Biochemist: What is the target, and where does the binder sit?

Structural biologist: It is a putative acetyltransferase from Massilia, possibly just one domain. The site spans helices, strands and loops, mixing aromatic side chains with acidic ones. Every structure and change in binding here is a computer prediction, not a measurement.

Biochemist: The target sequence is MTVPLQPADSRFAIERATREDQVLLFRMLQFYYFEATQWSGEDLLEDGLFESDPAGVASYCEPDGVDAAWLLKVDGHPAGVVLVELIPFEGGQIRELADLFVMPKYRGLGLAEAATRKIVPGHEGPWLVSVFRKDERALRYWQGAFARLPFRSVQPGPHHALFHQFIINGDVPD

Our starting nanobody is QVQLQESGGGLVQAGGSLRLSCAASGNINSFYRTGWYRQAPGKEREFVAAIMRFSLTIYADSVKGRFTISRDNAKNTVYLQMNSLKPEDTAVYYCASYLDVYWGQGTQVTVSS

A model of the two together, with the target as the first chain:
């Protein structure tokens, strides 16, 4: 009897960060900042970090917070982060997928797409996605995700000098 | 409603320094993705520098190494430290926040040769 291979997503854990995760989140984001130097031009600080103040991530770890972080794991190992923020938008507010980072070792497994599917269920919205214009990898990811994930709509967002912006499920009439 | 107010502009000799401030008021939320733009007479507004929610910074090539953007969250203020100023840096400097939803009125920087 042949047992089928487990789906790749059975290896994934995609969970909201809690206060106990604050140090892990802070350290995971340093790897994202390191990779971002390819287009940001940011220099490493004297203490060997791109950001020295861990208090900056505390709001993402609050259970009642308007901001959230999701920790992505593969086979129990930390593998990525997604940040979600509630921001002002067109006289109201919109939820933004602010950052999505997967460690290079864990790319190509469908982890980012599994995380997106869990965080943005297909008919819920609106969501804003902002992709830095120089970040070609992120743009390719989102273009693929827009084609494959069951969103009701994907529309261009407002023009921004640094970002391509997209609105997911923003087709509710006036 | 959020209002942004720039300050710290002025006249300075080439090679000098200025520090601009962008203070947010009226309300409430920490502001995100705050940036500086500038516009010289007869030119299009151009990007100068931006700071993200965790001090990730982005600079235009023309100012890298000379300008530093920073943030003081307790004061809801973003700063632009401008060193080694050149006459080409002469412009009105604007801050913008919340993905350029909110803009200040601008502060003049004039760099004499």
């Amino acid at each position: 009897m042949t047992v089928p291979l487990q789906p790749a997503d059975s290896r994934f854990a995609i969970e909201r960060a809690t206060r106990e995760d604050q140090v892990l989140l802070f350290r995971m984001l340093q790897f994202y900042y390191f990779e971002a130097t390819q287009w940001s031009g940011e220099d490493l600080l004297e203490d060997g970090l791109f950001e020295s103040d861990p208090a900056g991530v505390a709001s993402y770890c609050e259970p009642d917070g308007v901001d959230a972080a999701w920790l992505l794991k593969v086979d129990g190992h930390p593998a990525g982060v997604v940040l979600v923020e509630l921001i002002p938008f067109e006289g109201g507010q919109i939820r933004e997928l602010a950052d999505l980072f997967v460690m290079p070792k864990y790319r190509g497994l469908g982890l980012a797409e599994a995380a997106t599917r869990k965080i943005v269920p297909g008919h819920e919205g609106p969501w804003l996605v902002s992709v830095f214009r120089k970040d070609e990898r992120a743009l390719r990811y989102w273009q693929g995700a827009f084609a494959r994930l069951p969103f009701r709509s994907v529309q261009p967002g407002p023009h921004h000098a640094l970002f391509h912006q997209f609105i997911i499920n923003g087709d509710v009439p006036d | 409603q959020v209002q942004l107010q720039e300050s710290g502009g002025g006249l300075v000799q080439a090679g000098g320094s200025l520090r601009l401030s962008c203070a947010a008021s009226g309300n409430i939320n920490s502001f995100y993705r705050t940036g500086w733009y500038r516009q010289a007479p007869g030119k299009e507004r151009e990007f100068v520098a931006a700071i993200m929610r965790f001090s990730l910074t982005i600079y235009a090539d023309s100012v890298k190494g000379r300008f530093t953007i920073s943030r003081d969250n307790a004061k809801n203020t973003v700063y632009l430290q401008m060193n080694s100023l050149k006459p080409e840096d002469t412009a009105v400097y604007y801050c913008a926040s919340y993905l350029d939803v909110y803009w200040g009125q601008g502060t003049q920087v004039t760099v004499s040769s």

Numbering runs sequentially along each chain, and mutations always refer to the binder. What does M52L in CDR2 do?

Structural biologist: Met52 rests against target Phe163. The swap is computed to be neutral. Leucine keeps that contact, so either greasy side chain seems adequate.

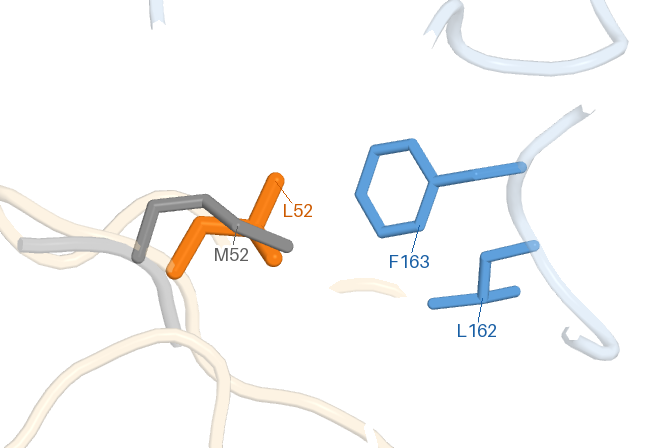
M52L near target Leu162 and Phe163, with the old side chain gray, the new one orange and target residues blue. Throughout, dashed lines are the polar contacts of just the one model drawn; some don't hold up in repeat predictions, and the text doesn't count them.

Biochemist: And F54Y, also in CDR2?

Structural biologist: Phe54 nestles among target Leu29, Tyr33, Gly56, Val57, Tyr60 and Leu83. Predicted binding is essentially unchanged. Tyrosine loses the leucines but hydrogen-bonds to the target's Gly56 backbone, perhaps an even trade.

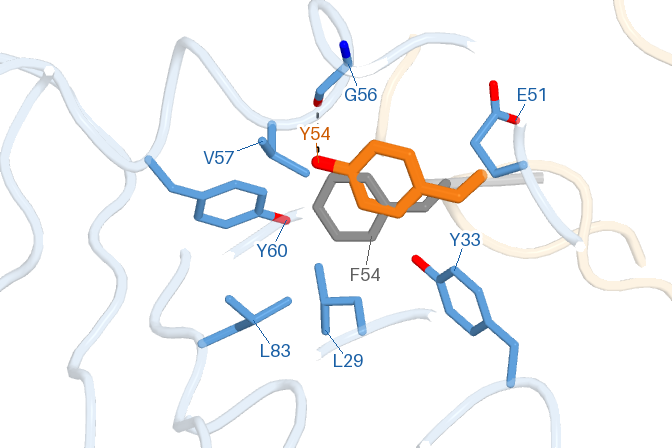
F54Y with target Leu29, Tyr33, Gly56 and Tyr60.

Biochemist: R53H, next door?

Structural biologist: Arg53 forms salt bridges with target Glu85 and Asp99. This too is computed to be neutral. Histidine hydrogen-bonds to the same acids, suggesting a full charge is unnecessary.

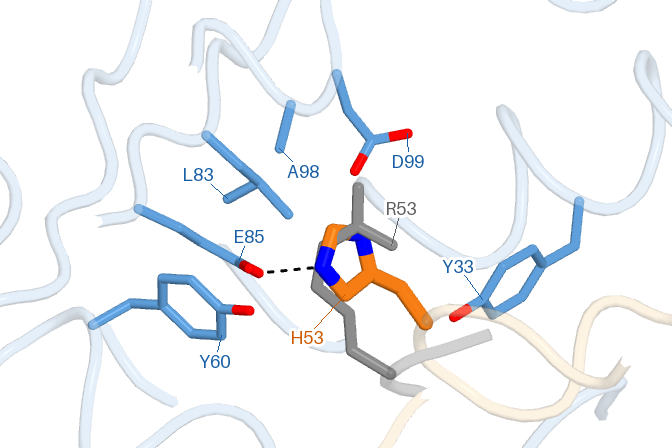
R53H with target Glu85 and Asp99.

Biochemist: What about R33H/T57K?

Structural biologist: Arg33 in CDR1 pairs with target Glu85 and Glu96, while Thr57 in CDR2 makes a backbone hydrogen bond to target Glu42. The combination is computed to be strongly favorable and becomes the baseline. His33 only grazes the target, Lys57 keeps the backbone bond and lies along Glu42, and binder Tyr32 now bonds to target Glu96. Lysine plausibly suits that acidic loop, but neither mutation can be credited alone.

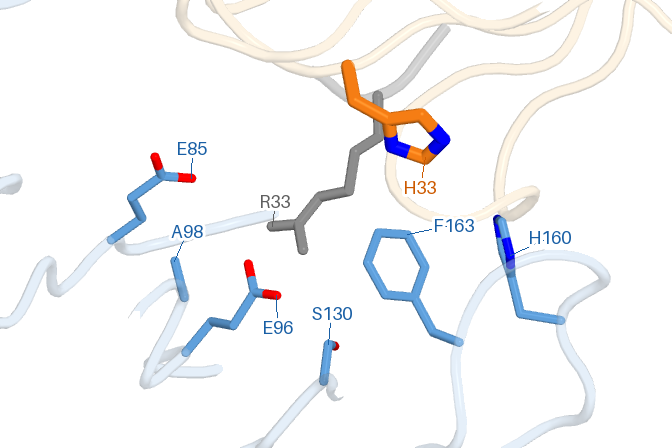
R33H with target Glu85, Glu96, His160 and Phe163.

Biochemist: From there, F31L/Y102E?

Structural biologist: Phe31 in CDR1 touches target Ala55 and Gly56; Tyr102 in CDR3 touches target Pro88. The result is computed to be strongly unfavorable. Neither replacement holds a steady contact, and the binder shifts, perhaps because the rings braced it.

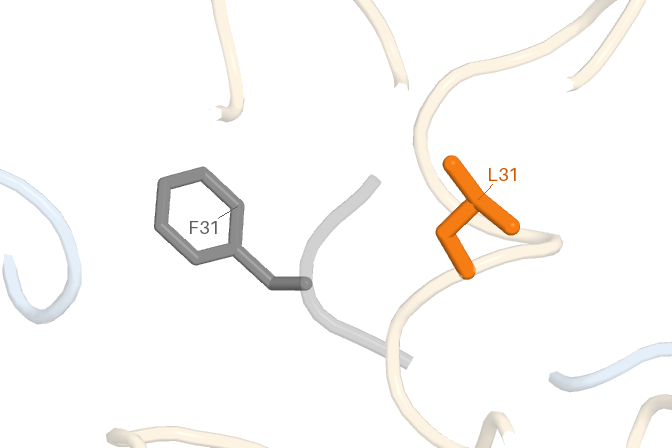
F31L, with the old binder overlaid on the new pose and no target residue close enough to draw.

Biochemist: L56Y/D100A?

Structural biologist: Leu56 in CDR2 contacts target Tyr33 and Ser40, and Asp100 in CDR3 hydrogen-bonds to target His160. Changing both is computed to be strongly unfavorable. No reliable binding arrangement emerges, so crowding by tyrosine and loss of the aspartate's bond are only guesses.

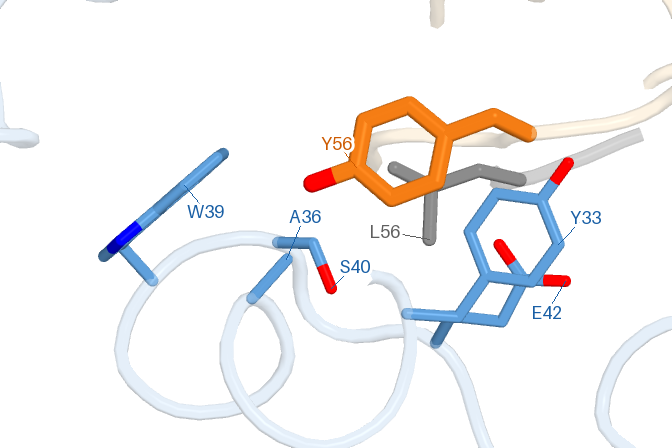
L56Y with target Tyr33, Trp39 and Ser40.

Biochemist: How does F31Y/L99V fare?

Structural biologist: Phe31 lies against target Ala55 and Gly56, and Leu99 in CDR3 against target His160 and Phe163. The prediction is plainly unfavorable. The binder moves, Tyr31 has no stable partner, and Val99 meets target Ile87 instead. The added hydroxyl or the shorter side chain could be responsible.

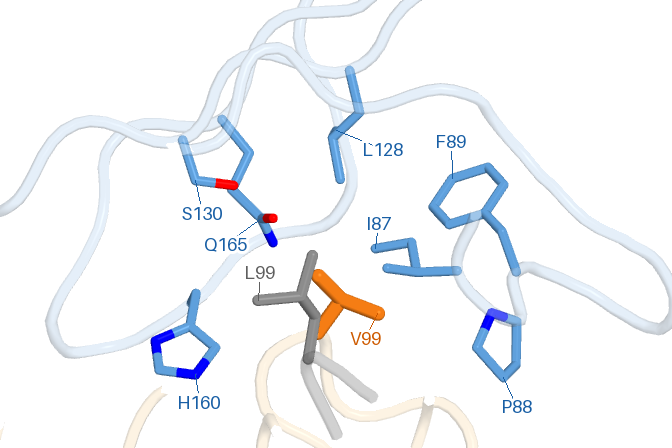
L99V with target Ile87, Pro88 and His160.

Biochemist: And H33I/Y98L?

Structural biologist: His33 brushes target His160 and Phe163, while Tyr98 in CDR3 covers target Ile87 and Pro88. These mutations are computed to be unfavorable. In a shifted pose, Ile33 skims target Glu96 and Leu98 makes a backbone bond to His160. Losing the ring's packing may contribute.

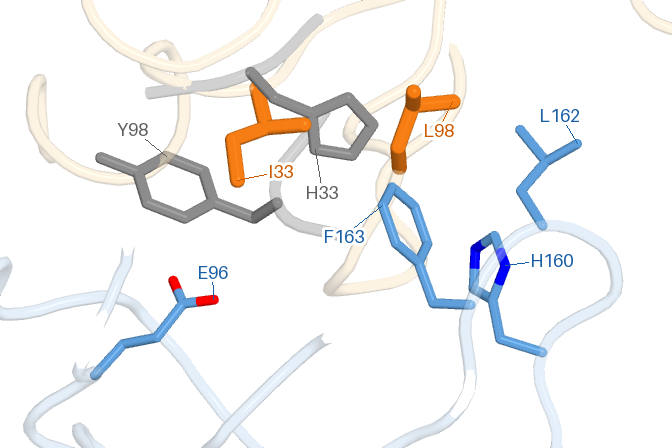
H33I/Y98L near target Glu96, His160 and Phe163, with the old binder overlaid on the new pose.

Biochemist: L99F alone?

Structural biologist: Leu99 sits against target His160 and Phe163. Enlarging it is computed to be unfavorable. Phenylalanine reaches more of the target, including Ile87 and Leu128, but binder Tyr37 and Ile58 lose contact with target Ala161 and Leu162, respectively. Local gains apparently cost packing elsewhere in this baseline.

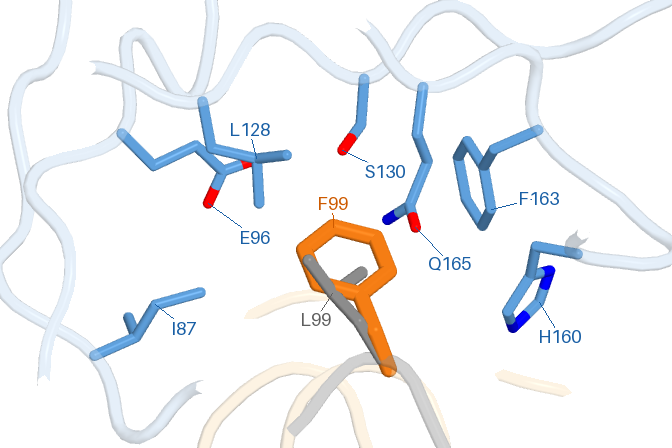
L99F with target Ile87, Leu128, His160 and Phe163.

Biochemist: Y59R/Y98F?

Structural biologist: Tyr59 in CDR2 lightly touches target Ser40, and Tyr98 lies over target Ile87 and Pro88. The pair comes out as unfavorable in the prediction. Arg59 gains a salt bridge to target Glu42, Phe98 keeps its packing, and binder Tyr32 trades target Glu96 for Asp67. These contacts do not explain the decline.

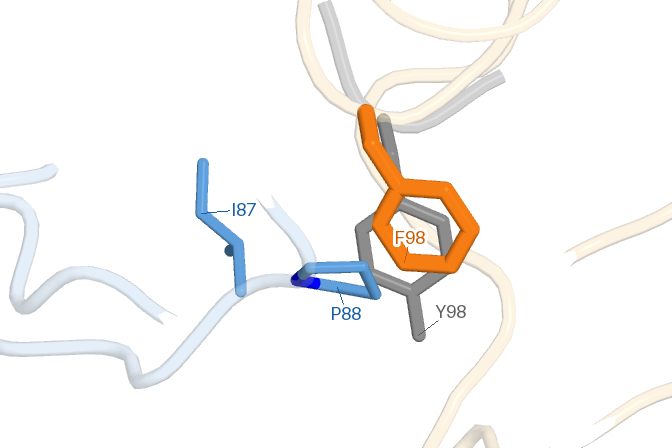
Y98F with target Ile87 and Pro88.

Biochemist: What happens with F54S?

Structural biologist: Phe54 occupies the hydrophobic patch around target Leu29, Tyr60 and Leu83, with a backbone bond to target Tyr33. Serine is computed to be favorable, and joins His33 and Lys57 in the baseline. Its backbone bonds to Tyr33 and Tyr60, and the binder resettles: His33 reaches target Glu85, and Arg53 reaches target Ser59 and Asp67. Removing the ring, which tyrosine retains, may permit this fit.

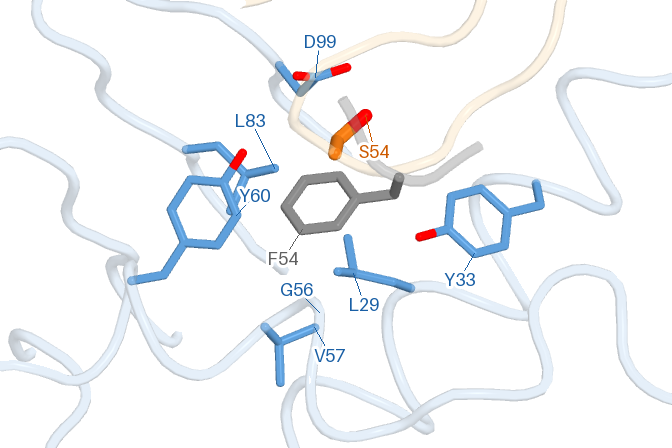
F54S with target Leu29, Tyr33, Tyr60 and Leu83.

Biochemist: On that baseline, M52L/L99F?

Structural biologist: Met52 contacts target Phe163, while Leu99 now only skirts the surface around target Ile87 and His160. The computed effect is negligible. Leu52 loosens its contact, while Phe99 presses against Ile87, His160 and Phe163. The new pose or the accompanying leucine may make room for the ring.

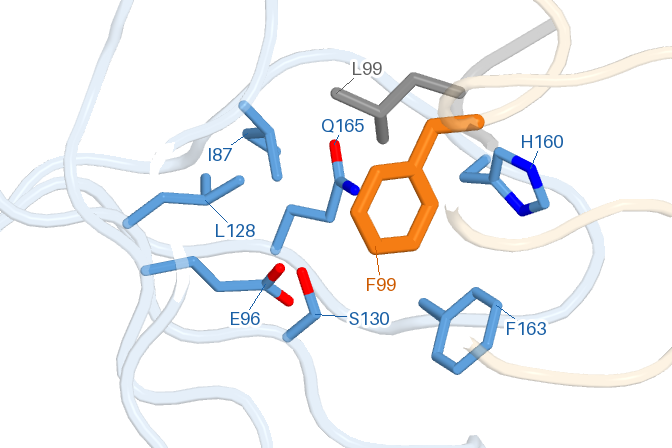
L99F with target Ile87, His160 and Phe163.

Biochemist: R53S?

Structural biologist: Arg53 now touches target Ser59, Tyr60 and Glu85 and forms a salt bridge with Asp67. Predicted binding holds level. Serine hydrogen-bonds to Tyr60 and Glu85, which may compensate for the lost charge.

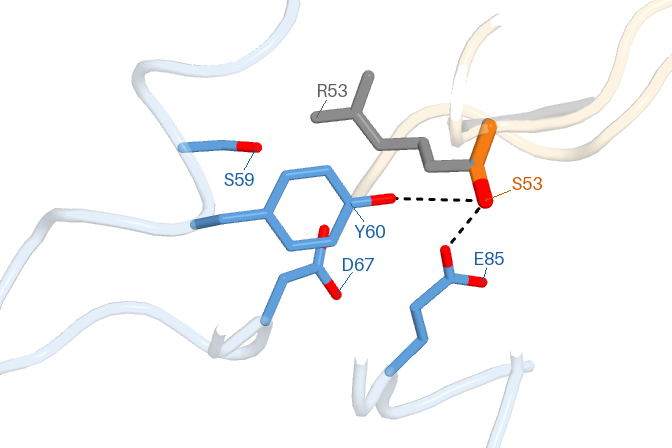
R53S with target Ser59, Tyr60, Asp67 and Glu85.

Biochemist: I58V, in CDR2?

Structural biologist: Ile58 leans on target Phe132. Trimming it is computed to be neutral. Valine keeps Phe132 and adds target Ser40, so the extra carbon looks dispensable.

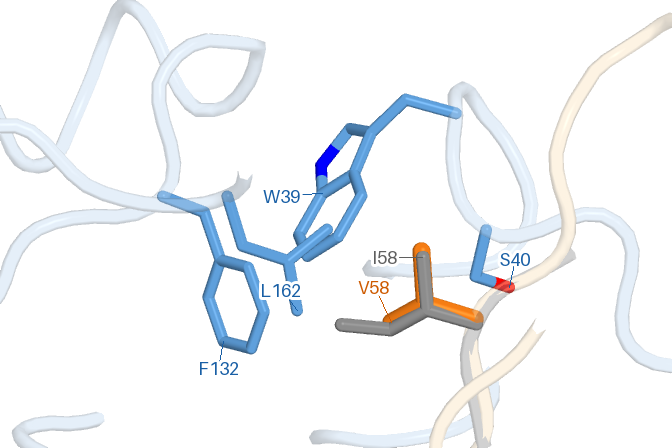
I58V with target Ser40 and Phe132.

Biochemist: And L56G?

Structural biologist: Leu56 fits against target Tyr32, Tyr33 and Trp39. Glycine is computed to be strongly unfavorable. It retains only a faint touch on Tyr33, and binder Lys57 loses its bond to the target's Phe50 backbone. Leucine probably anchors the loop in this aromatic cluster, whereas glycine leaves a gap and adds flexibility.

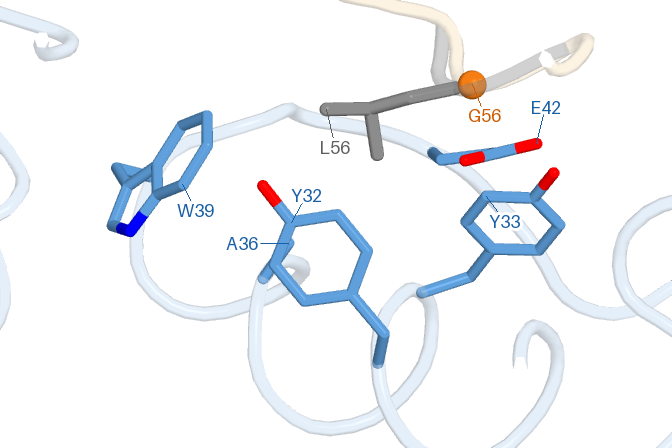
L56G with target Tyr32, Tyr33 and Trp39.

Biochemist: What of R53N?

Structural biologist: Arg53 engages target Ser59, Tyr60, Asp67 and Glu85. The prediction shows no real change. Asparagine hydrogen-bonds to Tyr60, Asp67 and Glu85; like histidine and serine, it seems to supply enough polar contact.

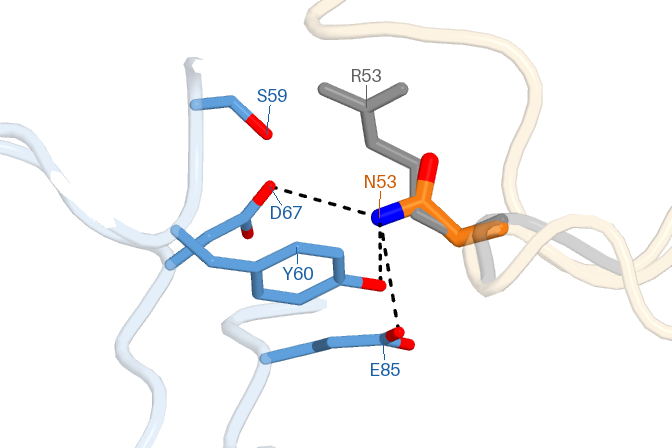
R53N with target Tyr60, Asp67 and Glu85.

Biochemist: H33N/I58V?

Structural biologist: His33 hydrogen-bonds to target Glu85, and Ile58 contacts target Phe132. Together the mutations are computed to be neutral. Asn33 gives up that bond and just grazes target Phe163, while Val58 meets target Trp39 and Phe132. The histidine's bond appears expendable here.

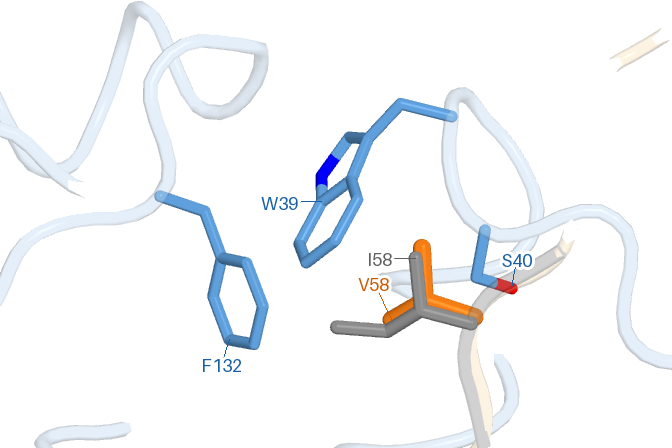
I58V with target Trp39 and Phe132.

Biochemist: Which design is best overall?

Structural biologist: R33H/F54S/T57K, computed to be strongly favorable relative to the start, with a confidently predicted interface. Its sequence is QVQLQESGGGLVQAGGSLRLSCAASGNINSFYHTGWYRQAPGKEREFVAAIMRSSLKIYADSVKGRFTISRDNAKNTVYLQMNSLKPEDTAVYYCASYLDVYWGQGTQVTVSS

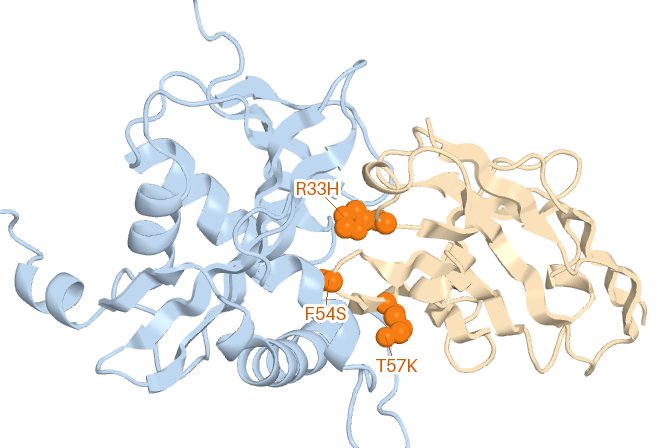
The final complex, with the target pale blue, the binder pale orange and side chains that differ from the start as orange spheres.

Biochemist: So what does this target want from a binder?

Structural biologist: The predictions favor an interface centered on CDR2. They favor leucine at 56 against the target's Tyr32, Tyr33 and Trp39, and a small serine at 54, bonding through its backbone. Lys57, which arrives together with His33, ends up in salt bridges with target Glu42 and Glu51. Position 53 accepts varied hydrogen-bonding side chains near target Glu85, while 52 and 58 accept modest hydrophobic ones against target Phe163 and Phe132. In CDR3, Tyr98 touches target Ile87 and bonds to Glu96.

Above all, the predictions argue against stripping the side chain from 56. Replacing Phe31, Tyr59, Tyr98, Asp100 or Tyr102 also looks risky, though that evidence comes only from paired mutations. Extra bulk at 99 brings no predicted gain, and a new contact or salt bridge need not improve the whole fit.